Client: The site is a largely helical surface where acidic side chains lie among methionines and other greasy residues. How does a binder cover the oily parts without stranding those charges? The target is an SCP2 domain-containing protein from a Candidatus Lokiarchaeota archaeon.

Target sequence: MGILDEIKSKLDVYKKASLENEGLKEEFEDMAMLDMDFLGQIILSDANAKLWLKFKEGKIDYGEGEINNPTLTFTTNLATFKGIIFGEVEISSAHEAGDVAFDGEPEILMDFQAITSVINEFLLN

Starting nanobody: DVQLQASGGGSVQAGGSLRLSCVASQNILLLSIMGWYRQVPGSQRERVALIKLRGTKPAGSVEGRFTISRDNAKNSIYLQMNNLKPEDSAVYYCRALSSRSYWGQGTQVTVSS

Backbone model:
């Protein structure tokens, strides 16, 4: 299984958890009411591939390709993005190392990090 | 790592007020969500109120009675608790969410009839 397939498999878990895990659904409802919605474009340079990831109305969705009017764009590589969504790589550390570039409001980036950290906390327990 | 120090608990009669404080070891402008949770022995921690740079979300059971606020210059969040009831008695914990959850040690609130 390639790294891109591992990323997609993890994003499937994100999506399923956002729909089916009752504790996570409560956390995500609060986040939605705190205006933490985002629409993320992920550009994976070493795979010549694009993904999109959305948090809206307390739910995660994702897909392949370009999306219009993203609120946050990541430009990164497969290994770094995998590390981010698995909770193994901190976004700020990857940015300082030059492994990820982003475009968007800093608050949205922090919200993305908070959302992924909550998902990973729930899945590890 | 973010260290959180909660304080301001104590004993009050029903109908009274308390103000809890939580001081963070780093700039809270760099954190996403902060909030207050409470726990009685034998139960899971329950959410009391959340705050971001913009917006707050109190739990339904405390809506109208508790107010969460922040002071960025003091790296602090606060919980103003009014019209306290015996069922509000618990250990109150502050939480900061960033790359992971960080928890304070907690402060005891005891409300007598």
């Amino acid at each position: 299984m390639g790294i891109l397939d591992e990323i997609k498999s993890k994003l499937d878990v994100y999506k399923k958890a956002s729909l089916e895990n009752e504790g996570l659904k409560e956390e995500f409802e609060d986040m939605a009411m705190l205006d933490m919605d985002f629409l993320g474009q992920i550009i994976l340079s070493d795979a010549n591939a694009k993904l999109w990831l959305k948090f809206k109305e307390g739910k995660i969705d994702y897909g392949e390709g370009e999306i219009n009017n993203p609120t946050l764009t990541f430009t990164t590589n497969l290994a770094t993005f995998k590390g981010i969504i698995f909770g193994e790589v901190e976004i700020s550390s990857a940015h300082e190392a030059g492994d990820v570039a982003f475009d968007g409001e800093p608050e949205i980036l922090m919200d993305f990090q908070a959302i992924t950290s909550v998902i990973n906390e729930f899945l590890l327990n | 790592d973010v260290q959180l120090q909660a304080s301001g608990g104590g004993s009050v009669q029903a109908g009274g007020s308390l103000r809890l404080s939580c001081v963070a070891s780093q700039n809270i402008l760099l954190l996403s969500i902060m909030g207050w949770y409470r726990q009685v022995p034998g139960s899971q921690r329950e959410r009391v109120a959340l705050i971001k740079l913009r917006g707050t979300k109190p739990a339904g059971s405390v809506e109208g009675r508790f107010t969460i606020s922040r002071d960025n210059a003091k790296n602090s969040i606060y919980l103003q608790m009014n019209n306290l009831k015996p069922e509000d008695s618990a250990v109150y914990y502050c939480r900061a969410l960033s790359s992971r959850s960080y928890w304070g040690q907690g402060t005891q609130v005891t409300v007598s009839s």

Consultant: Every structure and change in binding here is computed, with no measurement to confirm it. Numbering runs sequentially along each chain, not by an antibody scheme. Substitutions are always in the binder, and each step is judged against the current lead, initially your starting nanobody.

Client: True or false: Leu29 to Phe with Ser32 to Arg, both in CDR1, costs binding.

Consultant: True, a large loss is predicted. Leu29 has no stable contact, whereas Ser32 rests against target Met110 and hydrogen-bonds to Asp111. Arginine may be too bulky there, but the variant cannot be placed reliably, and either substitution could be responsible.

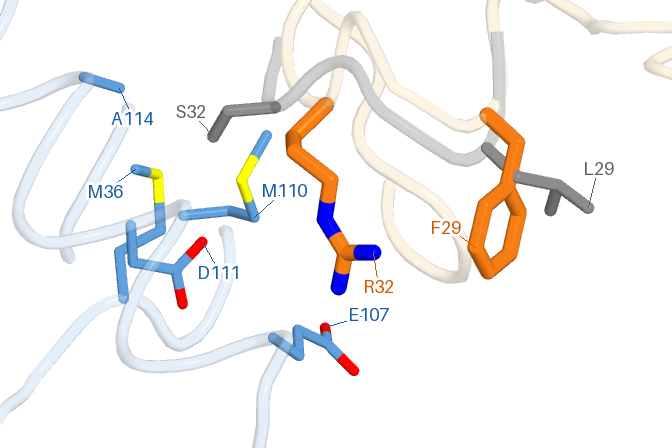
Ser32 to Arg and Leu29 to Phe near target Met110 and Asp111, with old side chains gray, new ones orange and target residues blue. Here and below, any dashes link polar atoms that lie close in one sampled model; the text counts only contacts that most of the models share.

Client: Is Gly55 to Lys, in CDR2, harmful or helpful?

Consultant: Harmful, by prediction. Glycine only grazes target Leu34, while lysine lies against it and forms a salt bridge with Asp35. Those attractive contacts leave the loss unexplained, and the substitution is set aside.

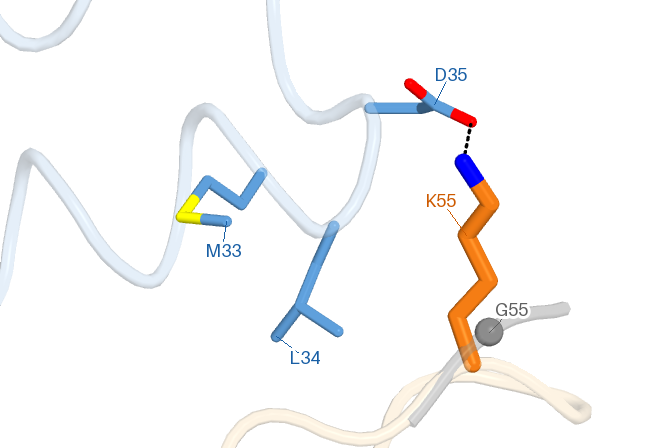
Gly55 to Lys beside target Met33, Leu34 and Asp35.

Client: Does Leu97 to Pro, in CDR3, bind more tightly or more loosely?

Consultant: More loosely, in the model. Both residues contact target Ala114 and Val118, so proline's constraint on the loop backbone may be the cost. Leucine stays.

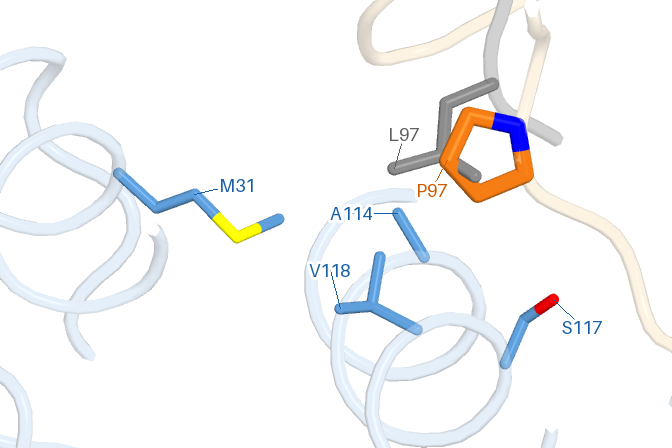
Leu97 to Pro facing target Ala114 and Val118.

Client: Does Ile33 to Leu in CDR1, with Lys52 to His in CDR2, compromise recognition?

Consultant: No, predicted recognition improves, and this becomes the current lead. Leucine keeps isoleucine's contacts with target Met31 and Met36. Histidine still covers target Leu34 and Met36, but trades lysine's salt bridges for contact with Glu107 and a hydrogen bond to Asp111. Binder Arg54 and Lys57 gain salt bridges to target Glu107 and Asp30, respectively. A compact polar ring may suit this oily, acidic boundary, though neither substitution can be credited alone.

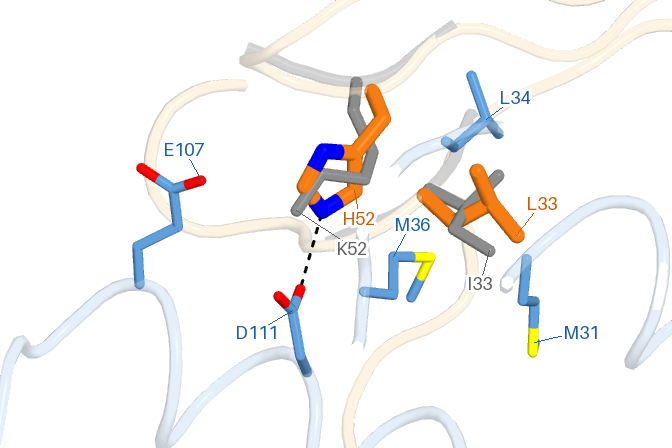
Lys52 to His and Ile33 to Leu among target Met31, Leu34, Met36, Glu107 and Asp111.

Client: Do Leu31 to Thr, Leu50 to Ile and Leu97 to Phe together improve binding?

Consultant: No, predicted binding is far worse, so all are dropped. Thr31 gains a backbone hydrogen bond with target Gln113 and Phe97 reaches Met31, but Ile50 gives up leucine's contact with Asp30. Binder Ser32, Leu33 and His52 also lose contacts, suggesting that the new shapes unsettle the central fit.

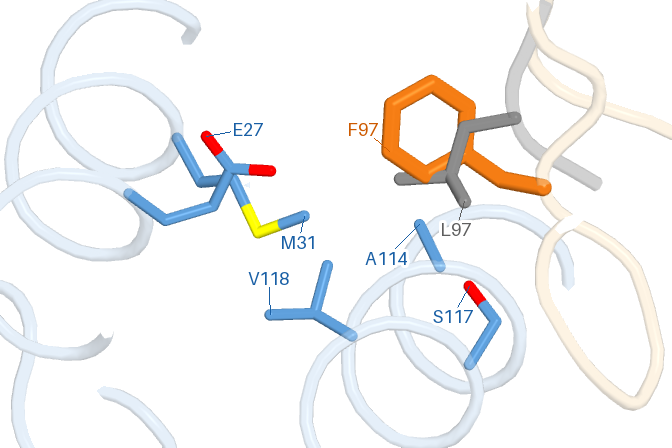
Leu97 to Phe near target Met31, Ala114 and Val118.

Client: True or false: Leu30 to Arg, Arg54 to Asp and Ser98 to Asn together cost binding.

Consultant: False, predicted binding is retained without a gain, so the lead stands. Position 30 remains peripheral. Asp54 abandons arginine's salt bridges to target Asp35, Glu107 and Asp111, while Asn98 adds a backbone hydrogen bond with target Ala114 and binder His52 gains contacts. These may offset one another.

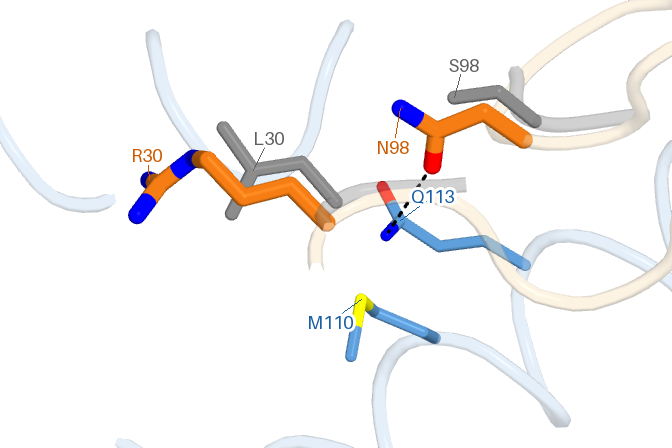
Ser98 to Asn and Leu30 to Arg near target Met110 and Gln113.

Client: Is Arg95 to Trp, in CDR3, harmful or helpful?

Consultant: Harmful, the prediction says, so arginine stays. It forms salt bridges with target Glu27 and Glu121, whereas tryptophan finds no lasting partner. This acidic spot appears to prefer charge to bulk.

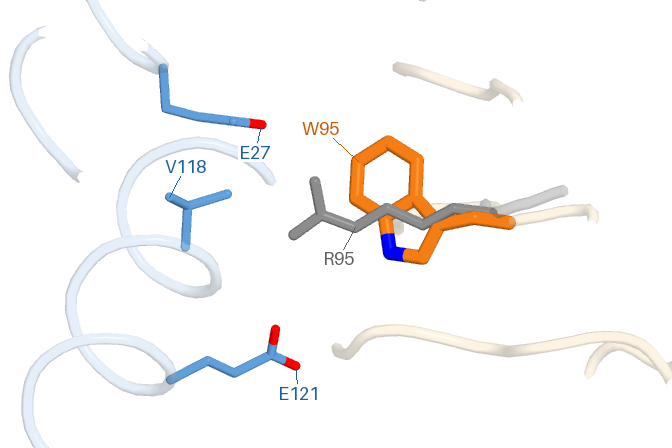
Arg95 to Trp near target Glu27, Val118 and Glu121.

Client: Does His52 to Arg bind more tightly or more loosely?

Consultant: It is expected to bind more loosely, and is dropped. Arginine forms salt bridges with target Glu107 and Asp111, but binder Leu33 loses target Met36 and binder Arg54 loses its bridge to Asp35. The longer side chain may disturb its neighbours.

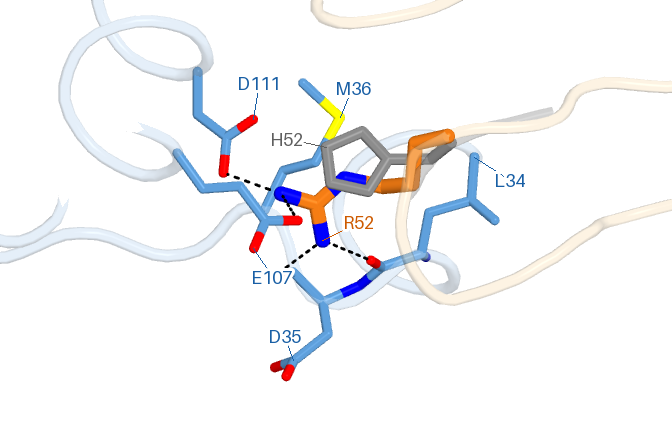
His52 to Arg among target Leu34, Met36, Glu107 and Asp111.

Client: Does combining His52 to Arg, Arg54 to Asp and Ser98 to Asn compromise recognition?

Consultant: Yes, severely in the prediction, and the lead is unchanged. Arg52 bridges to target Asp111 but lacks histidine's contacts with Leu34 and Glu107. Asp54 now sits close to target Glu107, where like charges probably repel, and Asn98 loses the backbone hydrogen bond with target Ser117.

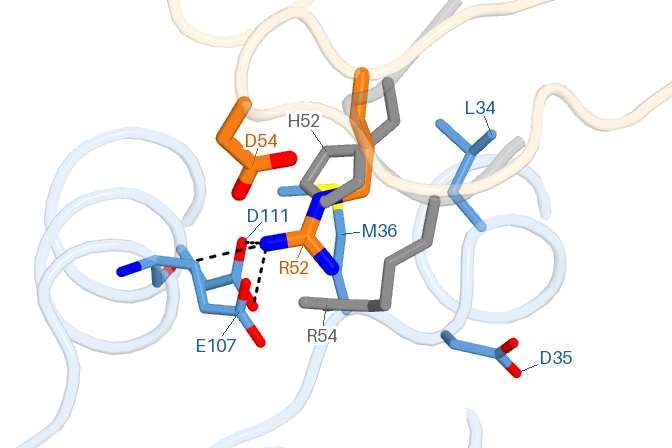
His52 to Arg and Arg54 to Asp near target Asp35, Glu107 and Asp111.

Client: Do Leu31 to Val, Thr56 to Val and Ser99 to Thr improve binding?

Consultant: No, they are predicted to be roughly neutral and are not kept. Positions 31 and 56 only skim the target before and after, and Thr99 eases away from serine's partners, target Glu90 and Gln113. These edges seem to tolerate modest changes.

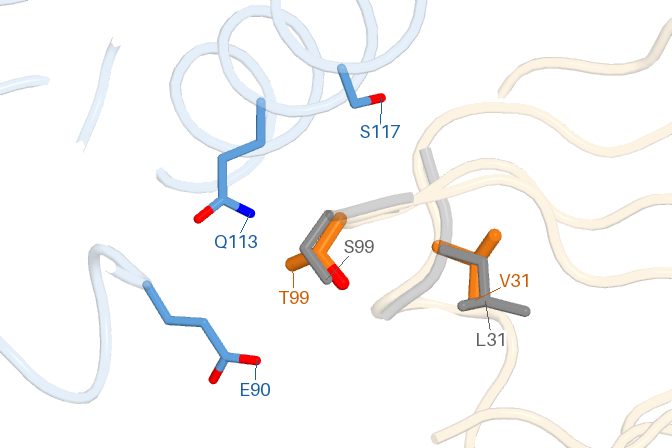
Ser99 to Thr and Leu31 to Val near target Glu90, Gln113 and Ser117.

Client: True or false: Ser32 to Gly with Ser99 to Gly costs binding.

Consultant: True, the computed loss is large, so both serines stay. Gly32 loses the hydrogen bond to target Asp111 and most contact with Met110. Gly99 leaves target Glu90 and Gln113, bonding through the backbone with Ser117 instead. Missing hydroxyls and looser loops could both contribute.

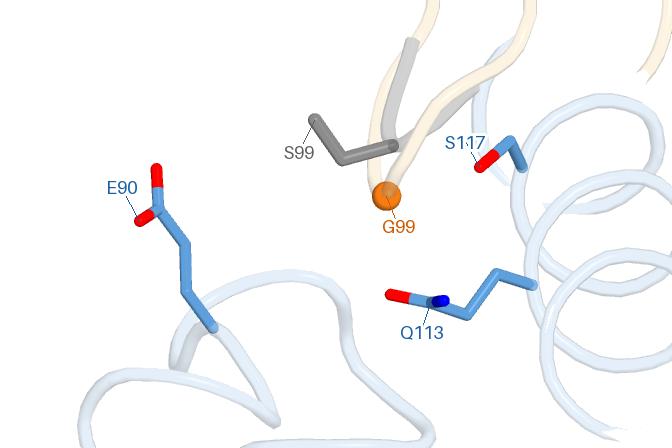
Ser99 to Gly near target Glu90, Gln113 and Ser117.

Client: Are Leu50 to Ile, Arg95 to Tyr and Leu97 to Phe together harmful or helpful?

Consultant: Very harmful by prediction, and discarded. No trustworthy complex emerges, so the new contacts are unknown. Tyrosine cannot replace arginine's salt bridges to target Glu27 and Glu121, and Ile50 and Phe97 also appeared together in an earlier large loss, but the blame cannot be divided.

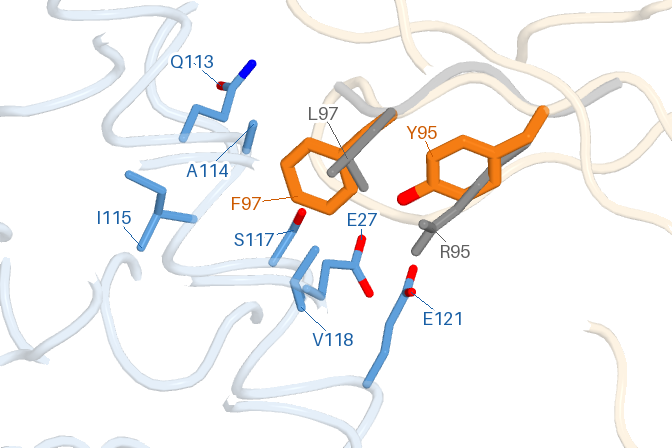
Leu97 to Phe and Arg95 to Tyr, laid onto the earlier design's pose, near target Glu27, Ala114, Val118 and Glu121.

Client: Does Ser98 to Asn alone bind more tightly or more loosely?

Consultant: More loosely, as modelled, so serine remains. The backbone hydrogen bond with target Ser117 disappears, and asparagine merely brushes that helix. Since it also belonged to a neutral combination, its effect seems to depend on accompanying substitutions.

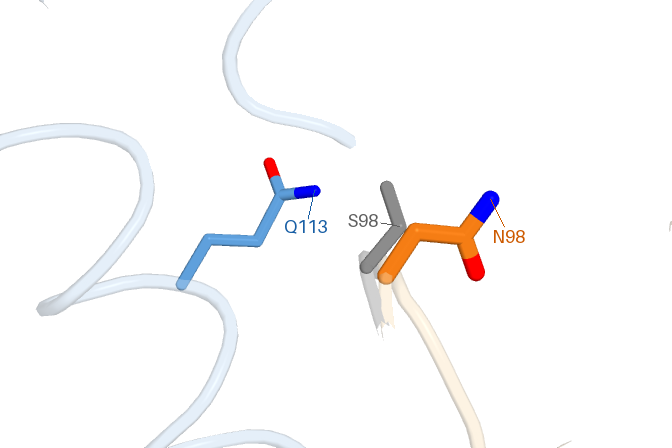
Ser98 to Asn near target Gln113.

Client: Does Lys57 to Leu, in CDR2, compromise recognition?

Consultant: No, recognition is predicted to improve, making this the current lead. The salt bridge to target Asp30 goes, but leucine lies against Asp30, Met33 and Leu34. Covering this mostly oily patch with an uncharged side chain is apparently worth more than the ion pair.

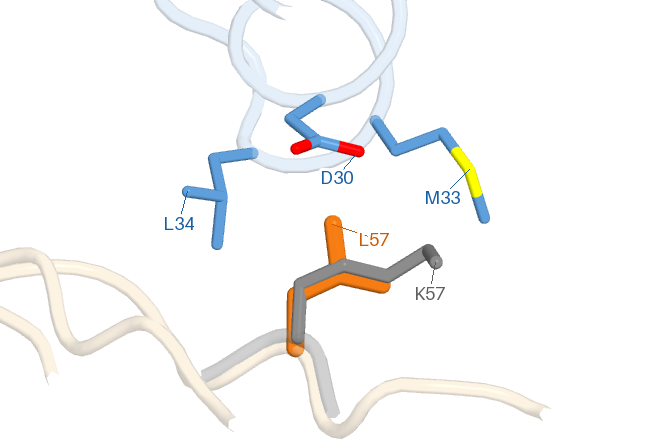
Lys57 to Leu against target Asp30, Met33 and Leu34.

Client: Does Leu57 to Thr improve binding?

Consultant: No, predicted binding becomes much worse, so leucine stays. Threonine loses target Asp30 and Met33 and scarcely reaches Leu34. That suggests the position needs nonpolar reach, which lysine's long stem partly supplied.

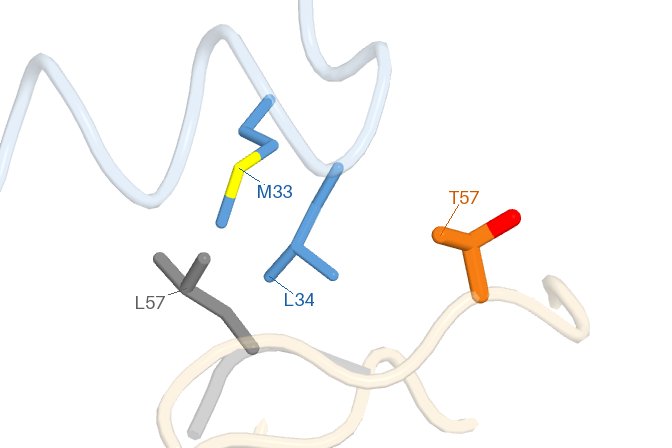
Leu57 to Thr near target Met33 and Leu34, with the old binder laid onto the new pose.

Client: True or false: His52 to Tyr costs binding.

Consultant: True, a loss is predicted, and histidine is kept. Tyrosine preserves the contacts with target Leu34, Met36 and Asp111 and bonds to Glu107's backbone. However, binder Arg54 loses its bonds to target Glu107 and the Asp35 backbone. As with arginine, a larger residue may disrupt its surroundings.

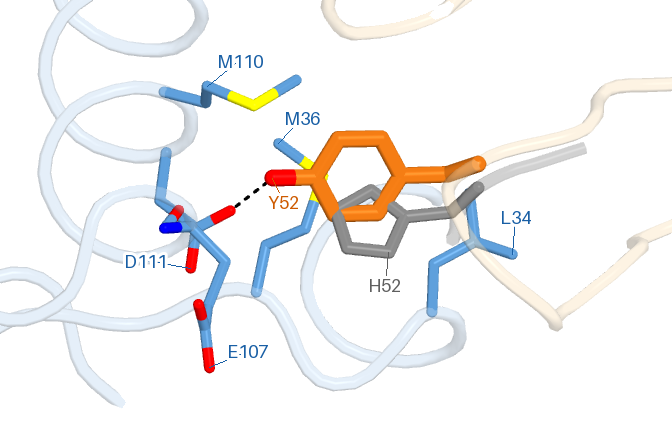
His52 to Tyr among target Leu34, Met36, Glu107 and Asp111.

Client: Are Leu31 to Phe, Gly55 to Lys and Leu97 to Ile together harmful or helpful?

Consultant: Helpful, by prediction, and all are carried forward. Phe31, like leucine, only grazes target Met110. Lys55 contacts target Leu34, bridges to Asp35 and hydrogen-bonds to Met33's backbone. Ile97 keeps target Ala114 and recovers Val118, a contact lost when Leu57 arrived. Lys55 alone was unfavorable in the starting design, so either its surroundings now suit it or its companions outweigh it.

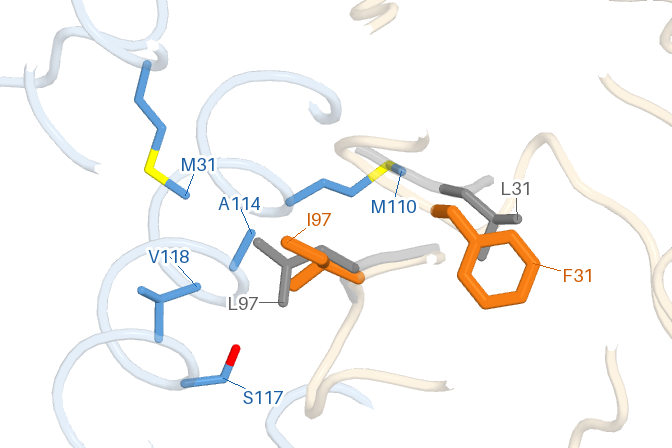
Leu97 to Ile and Leu31 to Phe near target Met110, Ala114 and Val118.

Client: Which design is best overall?

Consultant: That one, with Phe31, Leu33, His52, Lys55, Leu57 and Ile97. It is predicted to bind far better than the start, with a confidently modelled interface.

Final sequence: DVQLQASGGGSVQAGGSLRLSCVASQNILLFSLMGWYRQVPGSQRERVALIHLRKTLPAGSVEGRFTISRDNAKNSIYLQMNNLKPEDSAVYYCRAISSRSYWGQGTQVTVSS

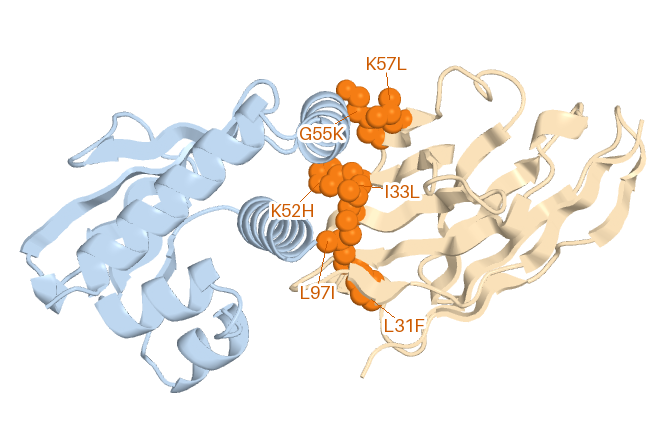
The whole final complex, with the target pale blue, the binder pale orange and side chains that differ from the start as orange spheres.

Client: So what does this target want from a binder?

Consultant: The predictions favor aliphatic side chains over its oily patches: binder Leu33 on target Met31 and Met36, Leu50 and Leu57 around target Leu34, and Ile97 on target Ala114 and Val118. Position 57 gives the clearest evidence, with leucine ahead of both lysine and threonine.

Beside target Asp111, they favor compact hydrogen-bonding residues, Ser32 and His52. CDR3 keeps its serines, with Ser99 meeting target Glu90 and Ser101 meeting Glu121. Positive charge is favored selectively, especially Arg95 against target Glu27. Framework Arg47 pairs with target Asp30, though it is never varied, and Lys55 pairs with Asp35 but appears in a gain only alongside other substitutions.

They disfavor arginine or tyrosine at 52, tryptophan at 95, a short polar residue at 57 and proline at 97. With less certainty, they also disfavor replacing Ser32 or pairing Ile50 with Phe97. Even on this acidic surface, an extra salt bridge does not guarantee better predicted binding.